User: A glutamate on a loop of bacterial methionine–tRNA ligase sits amid the positive side chains of a designed nanobody. What holds the rest of this interface together?

Target: MKNNEEMLKKFPTMKSQGSAKNEANNVAQTAAAAPAETAKVDFSNVKVEPLFEEEVDFDTFSKSDFRAVKVKECVAVPKSKKLLQFTLDDGTGTDRTILSGIHSYYEPEELVGKTLIAITNLPPRKMMGIESCGMLLSAVNNLKDSEDEELHLLMVDNHIPAGAKLY

Starting nanobody: QVQLQESGGGLVQAGGSLRLSCAASGSGFRIKVMGWYRQAPGKEREQVAGITSDGSTNYADSVKGRFTISRDNDTVYLQMNSLKPEDTAVYYCAARARDFWTGLETDYYWGQGTQVTVSS

Folding the sequences together gives this model.
């Protein structure tokens, strides 16, 4: 599988722009709770992937089981810099384990108690000796001129219980 | 798994043109980078051209001005003009992708190769 890897050269990409100015002055952040709705996110450096696959019939789409799941526990996977292991309440009374390579974007403690969106009926997949049952959904910004990505988990507010079906 | 299928190779006289295609197939992935490599008999495999998902391109010096890489979704093309006998090689499609299940970038995938022969 890797026989020719050393011959495969990485295609150059430009560095991401942007230096951190204002890192925030931080300062004291005493807290100034910033008004959330006044902040606008600049997408000029984002490359949007082609948006649409070919049409799929509804019966096929309906076989995918998308559910709200609540994070009961989240830990980093030993010997992995990128994998997080989630213990999720999926509404069944039996905990569900999903692994996701998002540690670069989230620390475990900020995720506990969040309600995420999962596809729950994928075949199990073993990673690092742990069986992962499903996939957490994210949206990803691909940054222009860079290999960098910006990942955002899909979340719903706390008024939706674990196991709720998405329509 | 990503599977890559090349087509378009063949025999052509020097000065002629060929267009190679490579389609990526499979589920659970998003292709980030695609490219073409070639290997002539007795030589090491070398990069010919690459294209990122944002459309940025890169070419080997030996083909600049003669070859053009382009991409339409998960299909990459290599238009090869003004072909020379030195371009004779097996041309391989290569791709790197993001695995949707884990969010991790995959290892490189390779096609089986398509022969290009340029007669003098």

Expert: That glutamate is target E149, salt-bridged to binder R30 and K32 in CDR1 and R98 in CDR3. Further along CDR3, D99 pairs with target R125, W101 lies against target L122 and R125, and T102 makes a backbone-to-backbone hydrogen bond with target G101. Binder Y37, R45, Y108 and W110 cover a hydrophobic patch of target M7, L8 and F11.

All structures here are computed rather than measured, as is every verdict on whether a swap helps, harms or preserves binding. Numbering runs sequentially along each chain, not by an antibody scheme. Each mutant is built on the best design so far, the incumbent, and compared with it.

User: What does L104G+D107Y do in CDR3?

Expert: It is predicted to be neutral, so the starting design stays. Glycine gives up the leucine's packing against target K82 and G101, while the tyrosine reaches that same lysine. The pose shifts and binder D99 loses its salt bridge to target R125. Gains and losses may cancel.

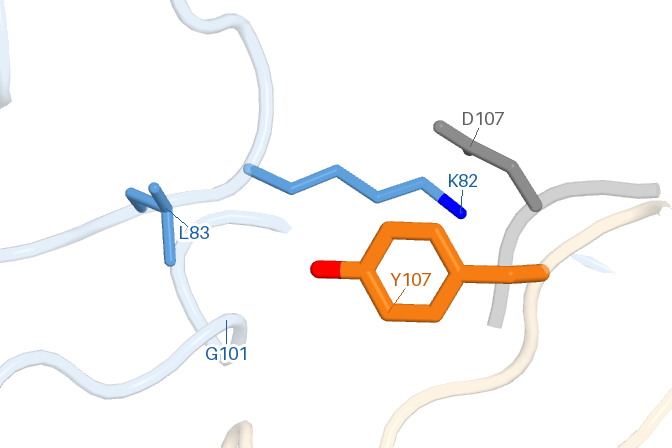
D107Y near target K82, L83 and G101, with the old binder overlaid on the new pose, the old side chain gray, the new one orange and target residues blue. Throughout, dashed lines are the polar contacts of just the one model drawn; the text follows the consensus of the predictions, so the two can differ.

User: And T102I, in the same loop?

Expert: Predicted binding is about unchanged, and the swap is not kept. The threonine bonds to target G101 through its backbone and rests on target M127. The mutant cannot be placed reliably, so contacts offer no explanation.

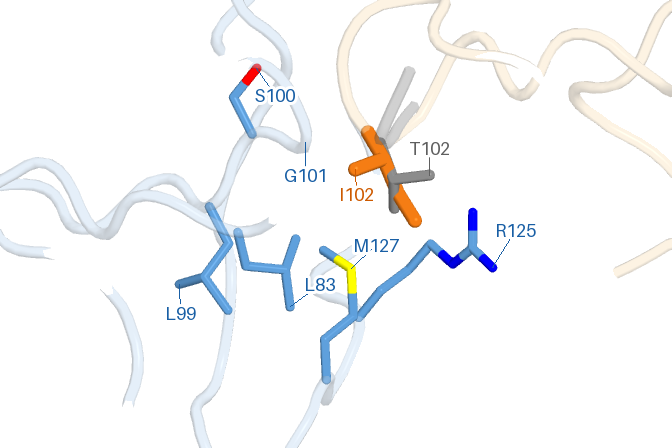
T102I amid target L99, G101, R125 and M127.

User: How about K32S+G103Q, in CDR1 and CDR3?

Expert: This mutant ties with the incumbent in silico and is set aside. Serine cannot make the lysine's salt bridge to target E149, and glutamine replaces a glycine that only grazes target G101. The new pose is uncertain, leaving any compensation unknown.

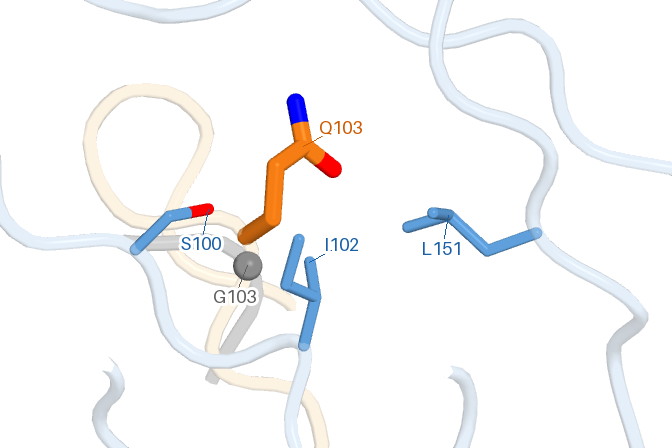
G103Q beside target S100, I102 and L151.

User: What about D107S+Y108N, late in CDR3?

Expert: The pair is predicted to be neutral, and the incumbent stands. Tyrosine's packing on target L8 dwindles to a light touch, and the serine just brushes target K82. In the shifted pose, binder A94 meets target F11, perhaps offsetting the loss.

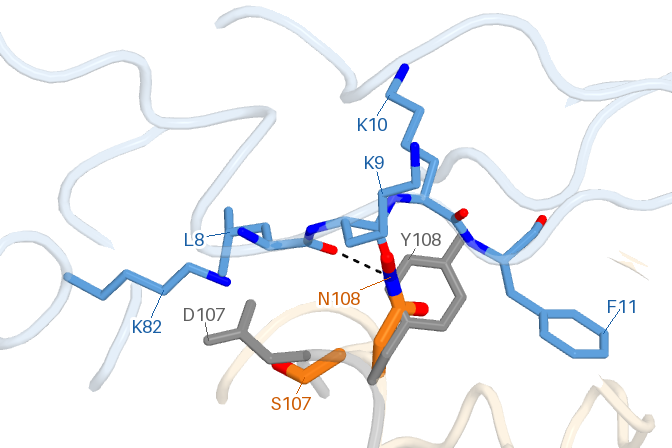
D107S+Y108N near target L8, F11 and K82, with the old binder overlaid on the new pose.

User: What happens with F100R in CDR3?

Expert: It is predicted to be beneficial and joins the incumbent. Phenylalanine hardly reaches target M135, while arginine lightly touches target E49, L51 and M135. The pose shifts, and binder Y37 leaves target F11. A positive charge near that glutamate may suit the site better than an underused ring, though such faint contacts are thin evidence.

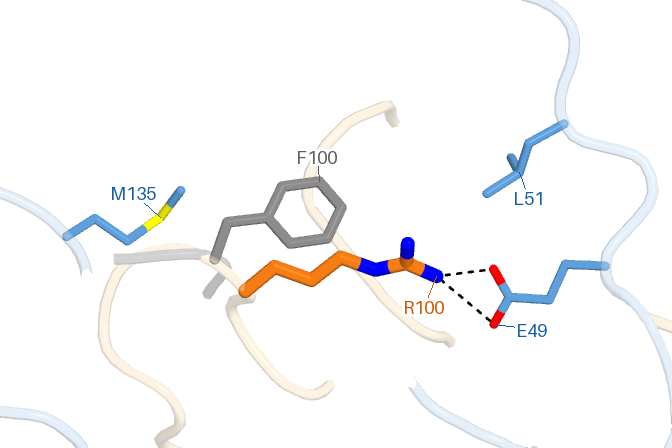
F100R with target E49, L51 and M135.

User: And D54S+S56T in CDR2?

Expert: This mutant outperforms in silico, and both swaps carry forward. Serine keeps the aspartate's packing on target S146 and adds hydrogen bonds to target E147. Removing a negative charge beside this acidic loop plausibly helps too. Binder position 56 has no stable contact before or after, but the two effects cannot be separated.

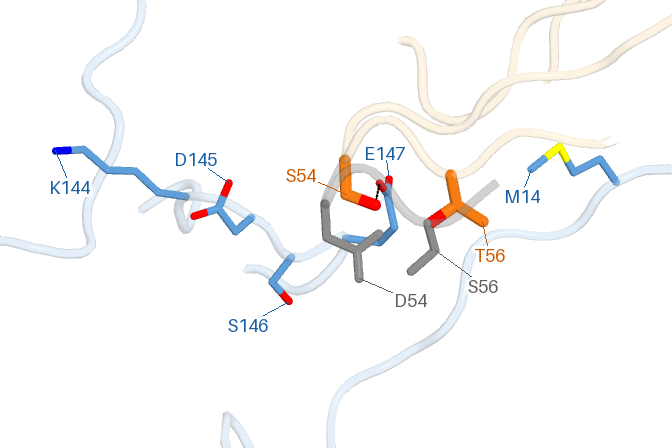
D54S+S56T along target K144, D145, S146 and E147.

User: How does L104F fare?

Expert: It is predicted to weaken binding, so leucine stays. Both side chains lie against target K82, L83 and G101, and the contacts do not explain the difference. A rigid ring may simply fit there less well.

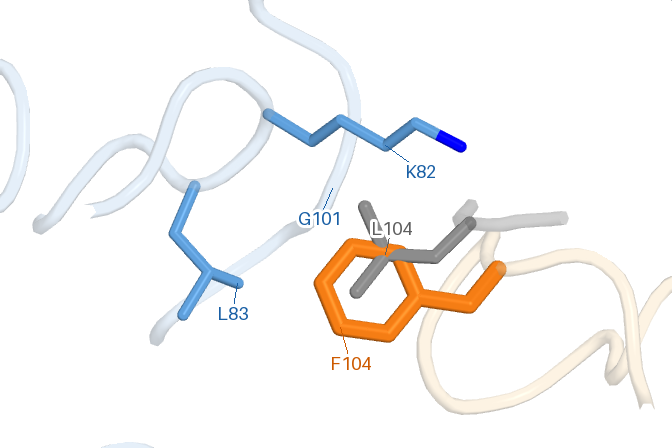
L104F against target K82, L83 and G101.

User: What about T52R+T102L, in CDR2 and CDR3?

Expert: The combination is predicted to be deleterious and is dropped. Arginine still touches target E147 but loses the threonine's hydrogen bond, with no salt bridge in return. Leucine preserves the backbone bond to target G101 and adds packing on target L99. The lost hydrogen bond could be responsible, although neither swap is isolated.

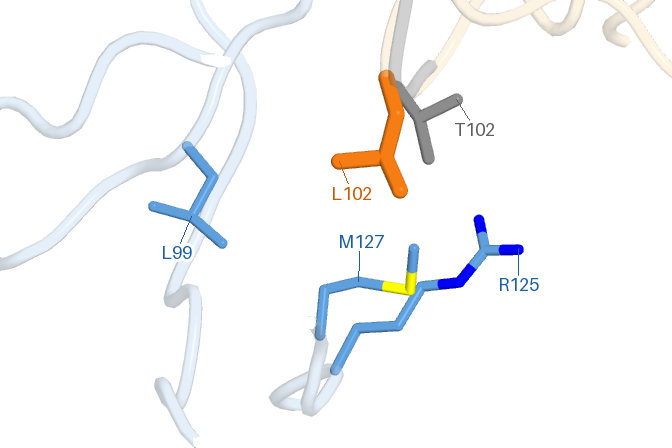
T102L among target L99, R125 and M127.

User: And R100G+G103R, within CDR3?

Expert: The predicted effect is neutral, leaving the incumbent in place. Binder R100, which by now forms a salt bridge with target E49, loses it as glycine. The new arginine pairs with target E149 and lies along target G101, I102 and L151. One charge pair may be standing in for another.

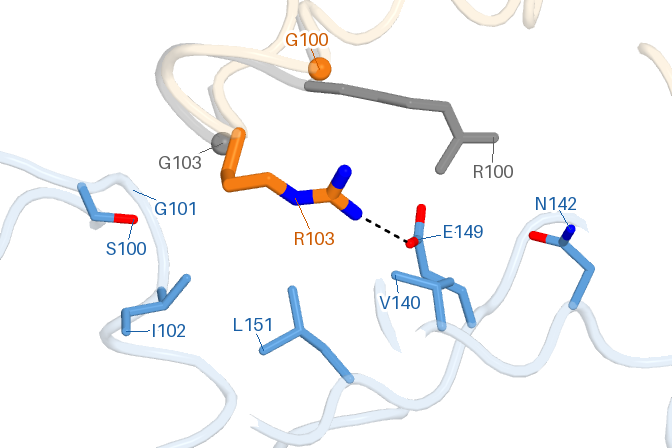
R100G+G103R with target G101, I102, E149 and L151.

User: What does S53R+S54G do in CDR2?

Expert: It is predicted to strengthen binding, and this mutant becomes the incumbent. The serines' hydrogen bonds to target E147 disappear. Instead, arginine forms a salt bridge with target E49 and rests on target N142, while glycine skims target K47 and N142 through K144. Binder T56 and Y37 gain hydrogen bonds to the target backbone. Glycine may give the loop the room or flexibility to seat the arginine.

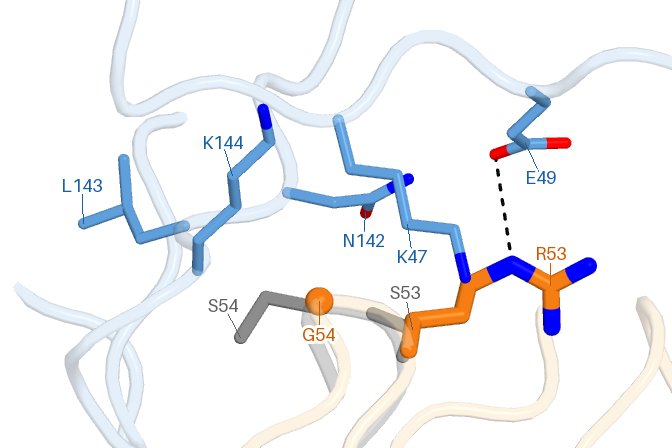
S53R+S54G near target K47, E49 and N142, with the old binder overlaid on the new pose.

User: How about R30L+E105D, in CDR1 and CDR3?

Expert: It underperforms in silico and is discarded. Binder R30 lies against target V140, hydrogen-bonds to target N142 and pairs with target E149, whereas leucine holds no lasting contact. The aspartate gains a salt bridge to target K82, but the pose shifts and contacts with target F11 and P12 are lost. The new bridge apparently cannot cover those costs.

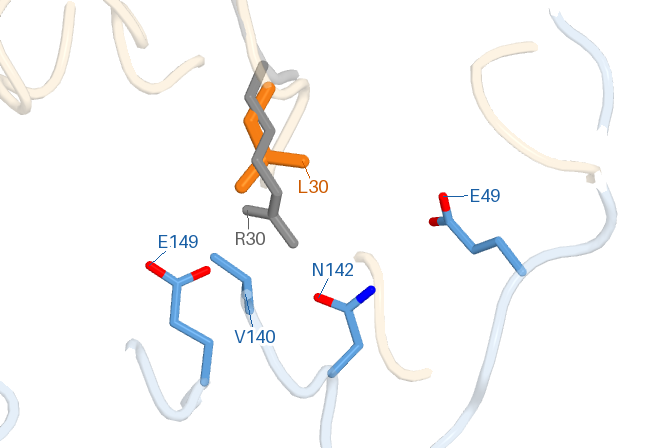
R30L with target E49, V140, N142 and E149.

User: And T56D+G103L?

Expert: Binding is predicted to weaken, so neither swap is kept. In CDR2, threonine's hydrogen bonds to the backbone of target K144 and S146 give way to an aspartate pressed against target D145, where like charges probably repel. In CDR3, leucine gains packing on target I102, but binder R98 loses its bond to the backbone of target G101.

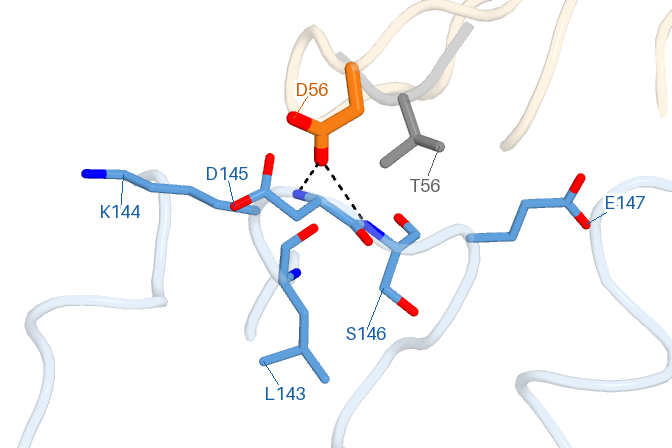
T56D beside target K144, D145 and S146.

User: What happens with W101Q+Y108I in CDR3?

Expert: The pair is predicted to be beneficial and enters the incumbent. Like tryptophan, glutamine lies against target L122 and R125, but it also reaches target M135 and hydrogen-bonds to the backbone of target P123. Isoleucine retains the tyrosine's packing on target L8 and F11 without its bond to target P12. A slimmer side chain that satisfies a backbone group may outweigh this and some losses elsewhere, though the credit belongs to the pair.

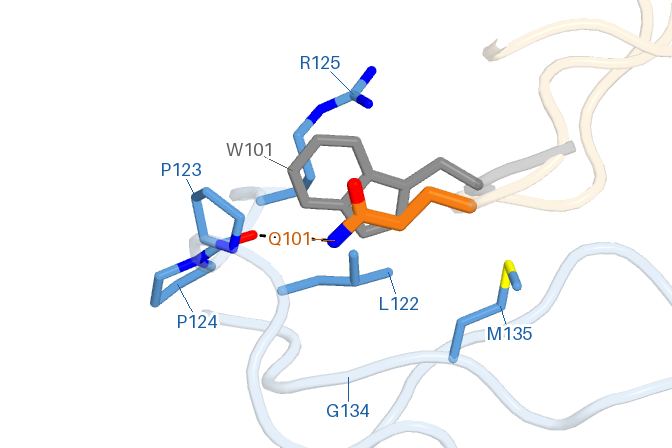
W101Q among target L122, P123, R125 and M135.

User: What about V33H+G103P, in CDR1 and CDR3?

Expert: This mutant is predicted to be deleterious, and the incumbent holds. Histidine reaches target F11 and P12, where valine has no stable contact, and proline settles on target G101 and I102. However, binder K32 loses target E149, and binder R98 and Q101 lose their bonds to the target backbone. New contacts, including salt bridges elsewhere, seem not to replace these.

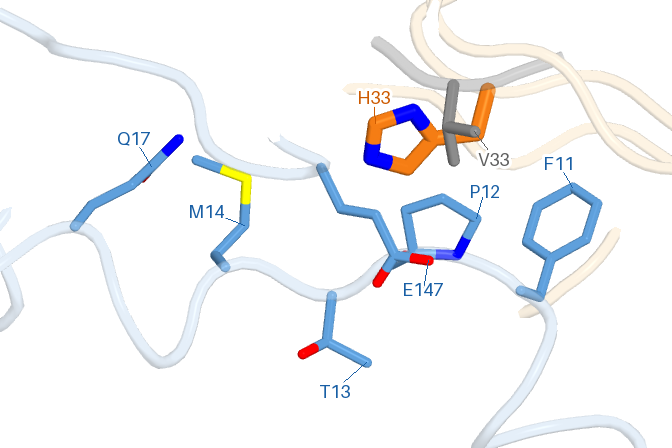
V33H near target F11, P12 and M14.

User: And R96S+I108P in CDR3?

Expert: It comes out level in silico and is not adopted. The arginine only grazes target L8, so it has little to lose. Proline surrenders isoleucine's packing on target L8 and F11. Binder T52 and A94 pick up target Q17 and M14 respectively, which may compensate.

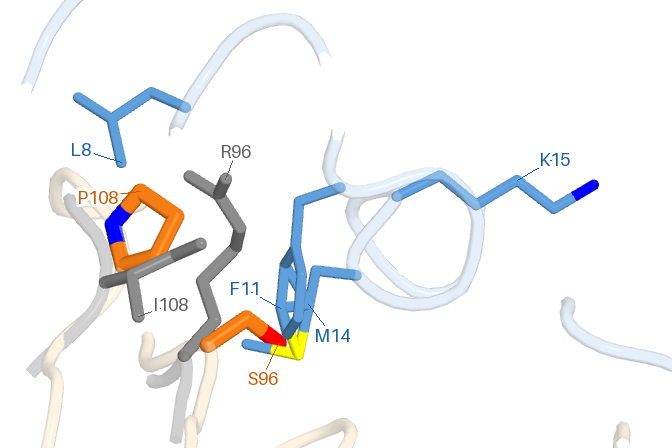
R96S+I108P with target L8, F11 and M14.

User: How does G54N+E105W fare?

Expert: It is predicted to weaken binding sharply and is rejected. Where glycine touches lightly, asparagine hydrogen-bonds to target L143, S146 and E147. Tryptophan, replacing an unengaged glutamate, lands on target M7. The pose shifts, with binder R45 losing that methionine and binder R30 losing target V140 and N142. Either larger side chain could be pulling the nanobody out of position.

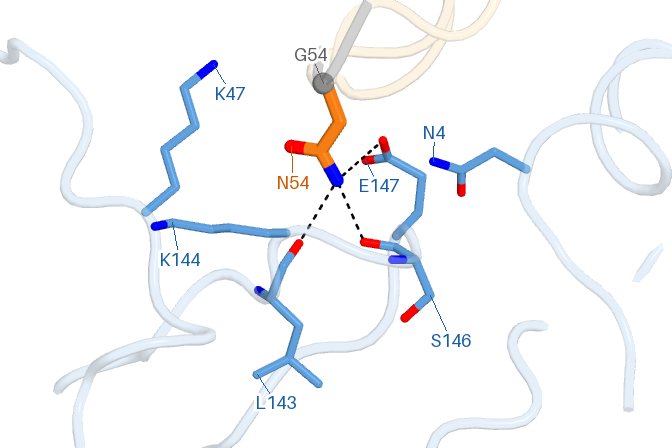
G54N near target L143, S146 and E147, with the old binder overlaid on the new pose.

User: What about V33E+G54E?

Expert: It underperforms by a wide margin in silico, so the incumbent remains. Binder E33 gains packing on target F11 and M14 but sits near the like charge of target E147, while binder E54 presses on target S146 and E147. The pose moves, binder R30 trades target V140 and N142 for backbone bonds, and binder K32 loses target E149. Extra acid beside an acidic loop is a likely cause.

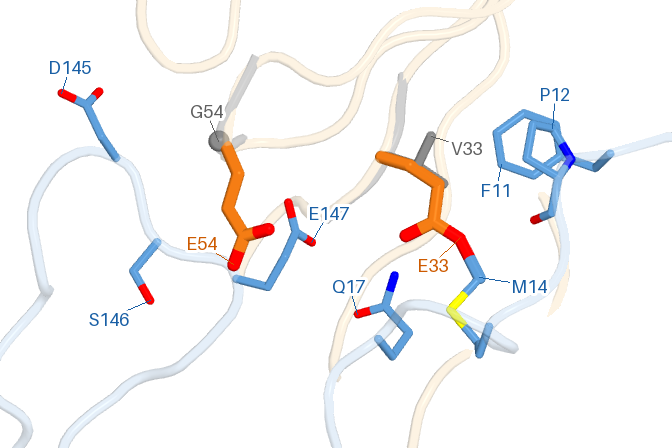
V33E+G54E near target F11, M14, S146 and E147, with the old binder overlaid on the new pose.

User: And G54V+T56H in CDR2?

Expert: The pair is predicted to be deleterious and is not kept. Valine turns glycine's light touch on target K47 and N142 into packing, while binder R53 loses that asparagine. Histidine bonds to the backbone of target K144 in place of threonine's bond to target S146. The valine may crowd the arginine, though the histidine could also contribute.

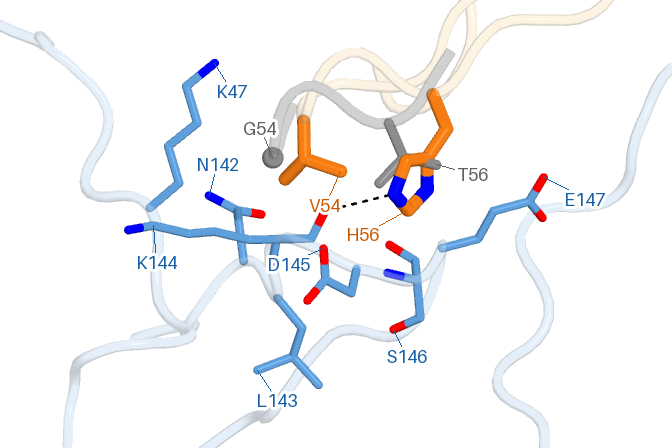
G54V+T56H along target K47, N142, K144 and S146.

User: Which design is best overall, and what does this target want?

Expert: The incumbent carrying S53R+D54G+S56T+F100R+W101Q+Y108I far outperforms the start in silico, and its interface is predicted with confidence.

Final nanobody: QVQLQESGGGLVQAGGSLRLSCAASGSGFRIKVMGWYRQAPGKEREQVAGITRGGTTNYADSVKGRFTISRDNDTVYLQMNSLKPEDTAVYYCAARARDRQTGLETDIYWGQGTQVTVSS

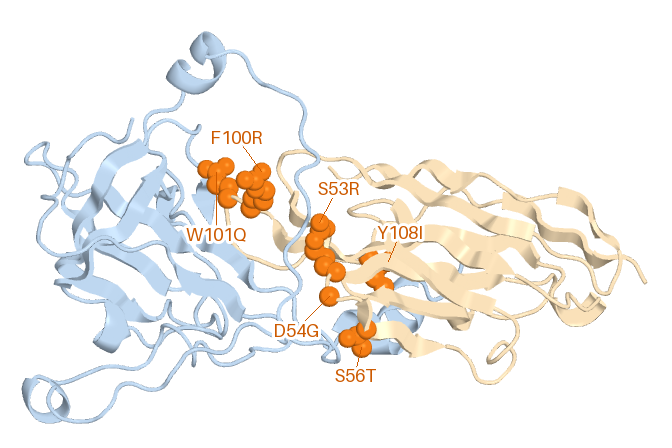
The whole final complex, with the target pale blue, the binder pale orange and side chains that differ from the start as orange spheres.

The predictions favor positive side chains facing the target's glutamates: binder R30 and K32 at target E149, and binder R53 at target E49. Arginine is also preferred to phenylalanine at binder position 100. In CDR2, they favor glycine at 54 beside R53, and threonine at 56 bonding to the backbone of target S146.

In CDR3, the favored design pairs D99 with target R125, bonds R98 and T102 to the backbone of target G101, and bonds Q101 to that of target P123. Leucine at binder position 104 suits target K82 and L83 better than phenylalanine does. Binder Y37, R45, A94 and I108 cover target M7, L8 and F11, although position 108 appears tolerant.

With the caution that most swaps come in pairs, the predictions argue against acidic residues near target D145 and E147, larger side chains at binder position 54, and new contacts gained at the expense of those made by binder R30 and R53.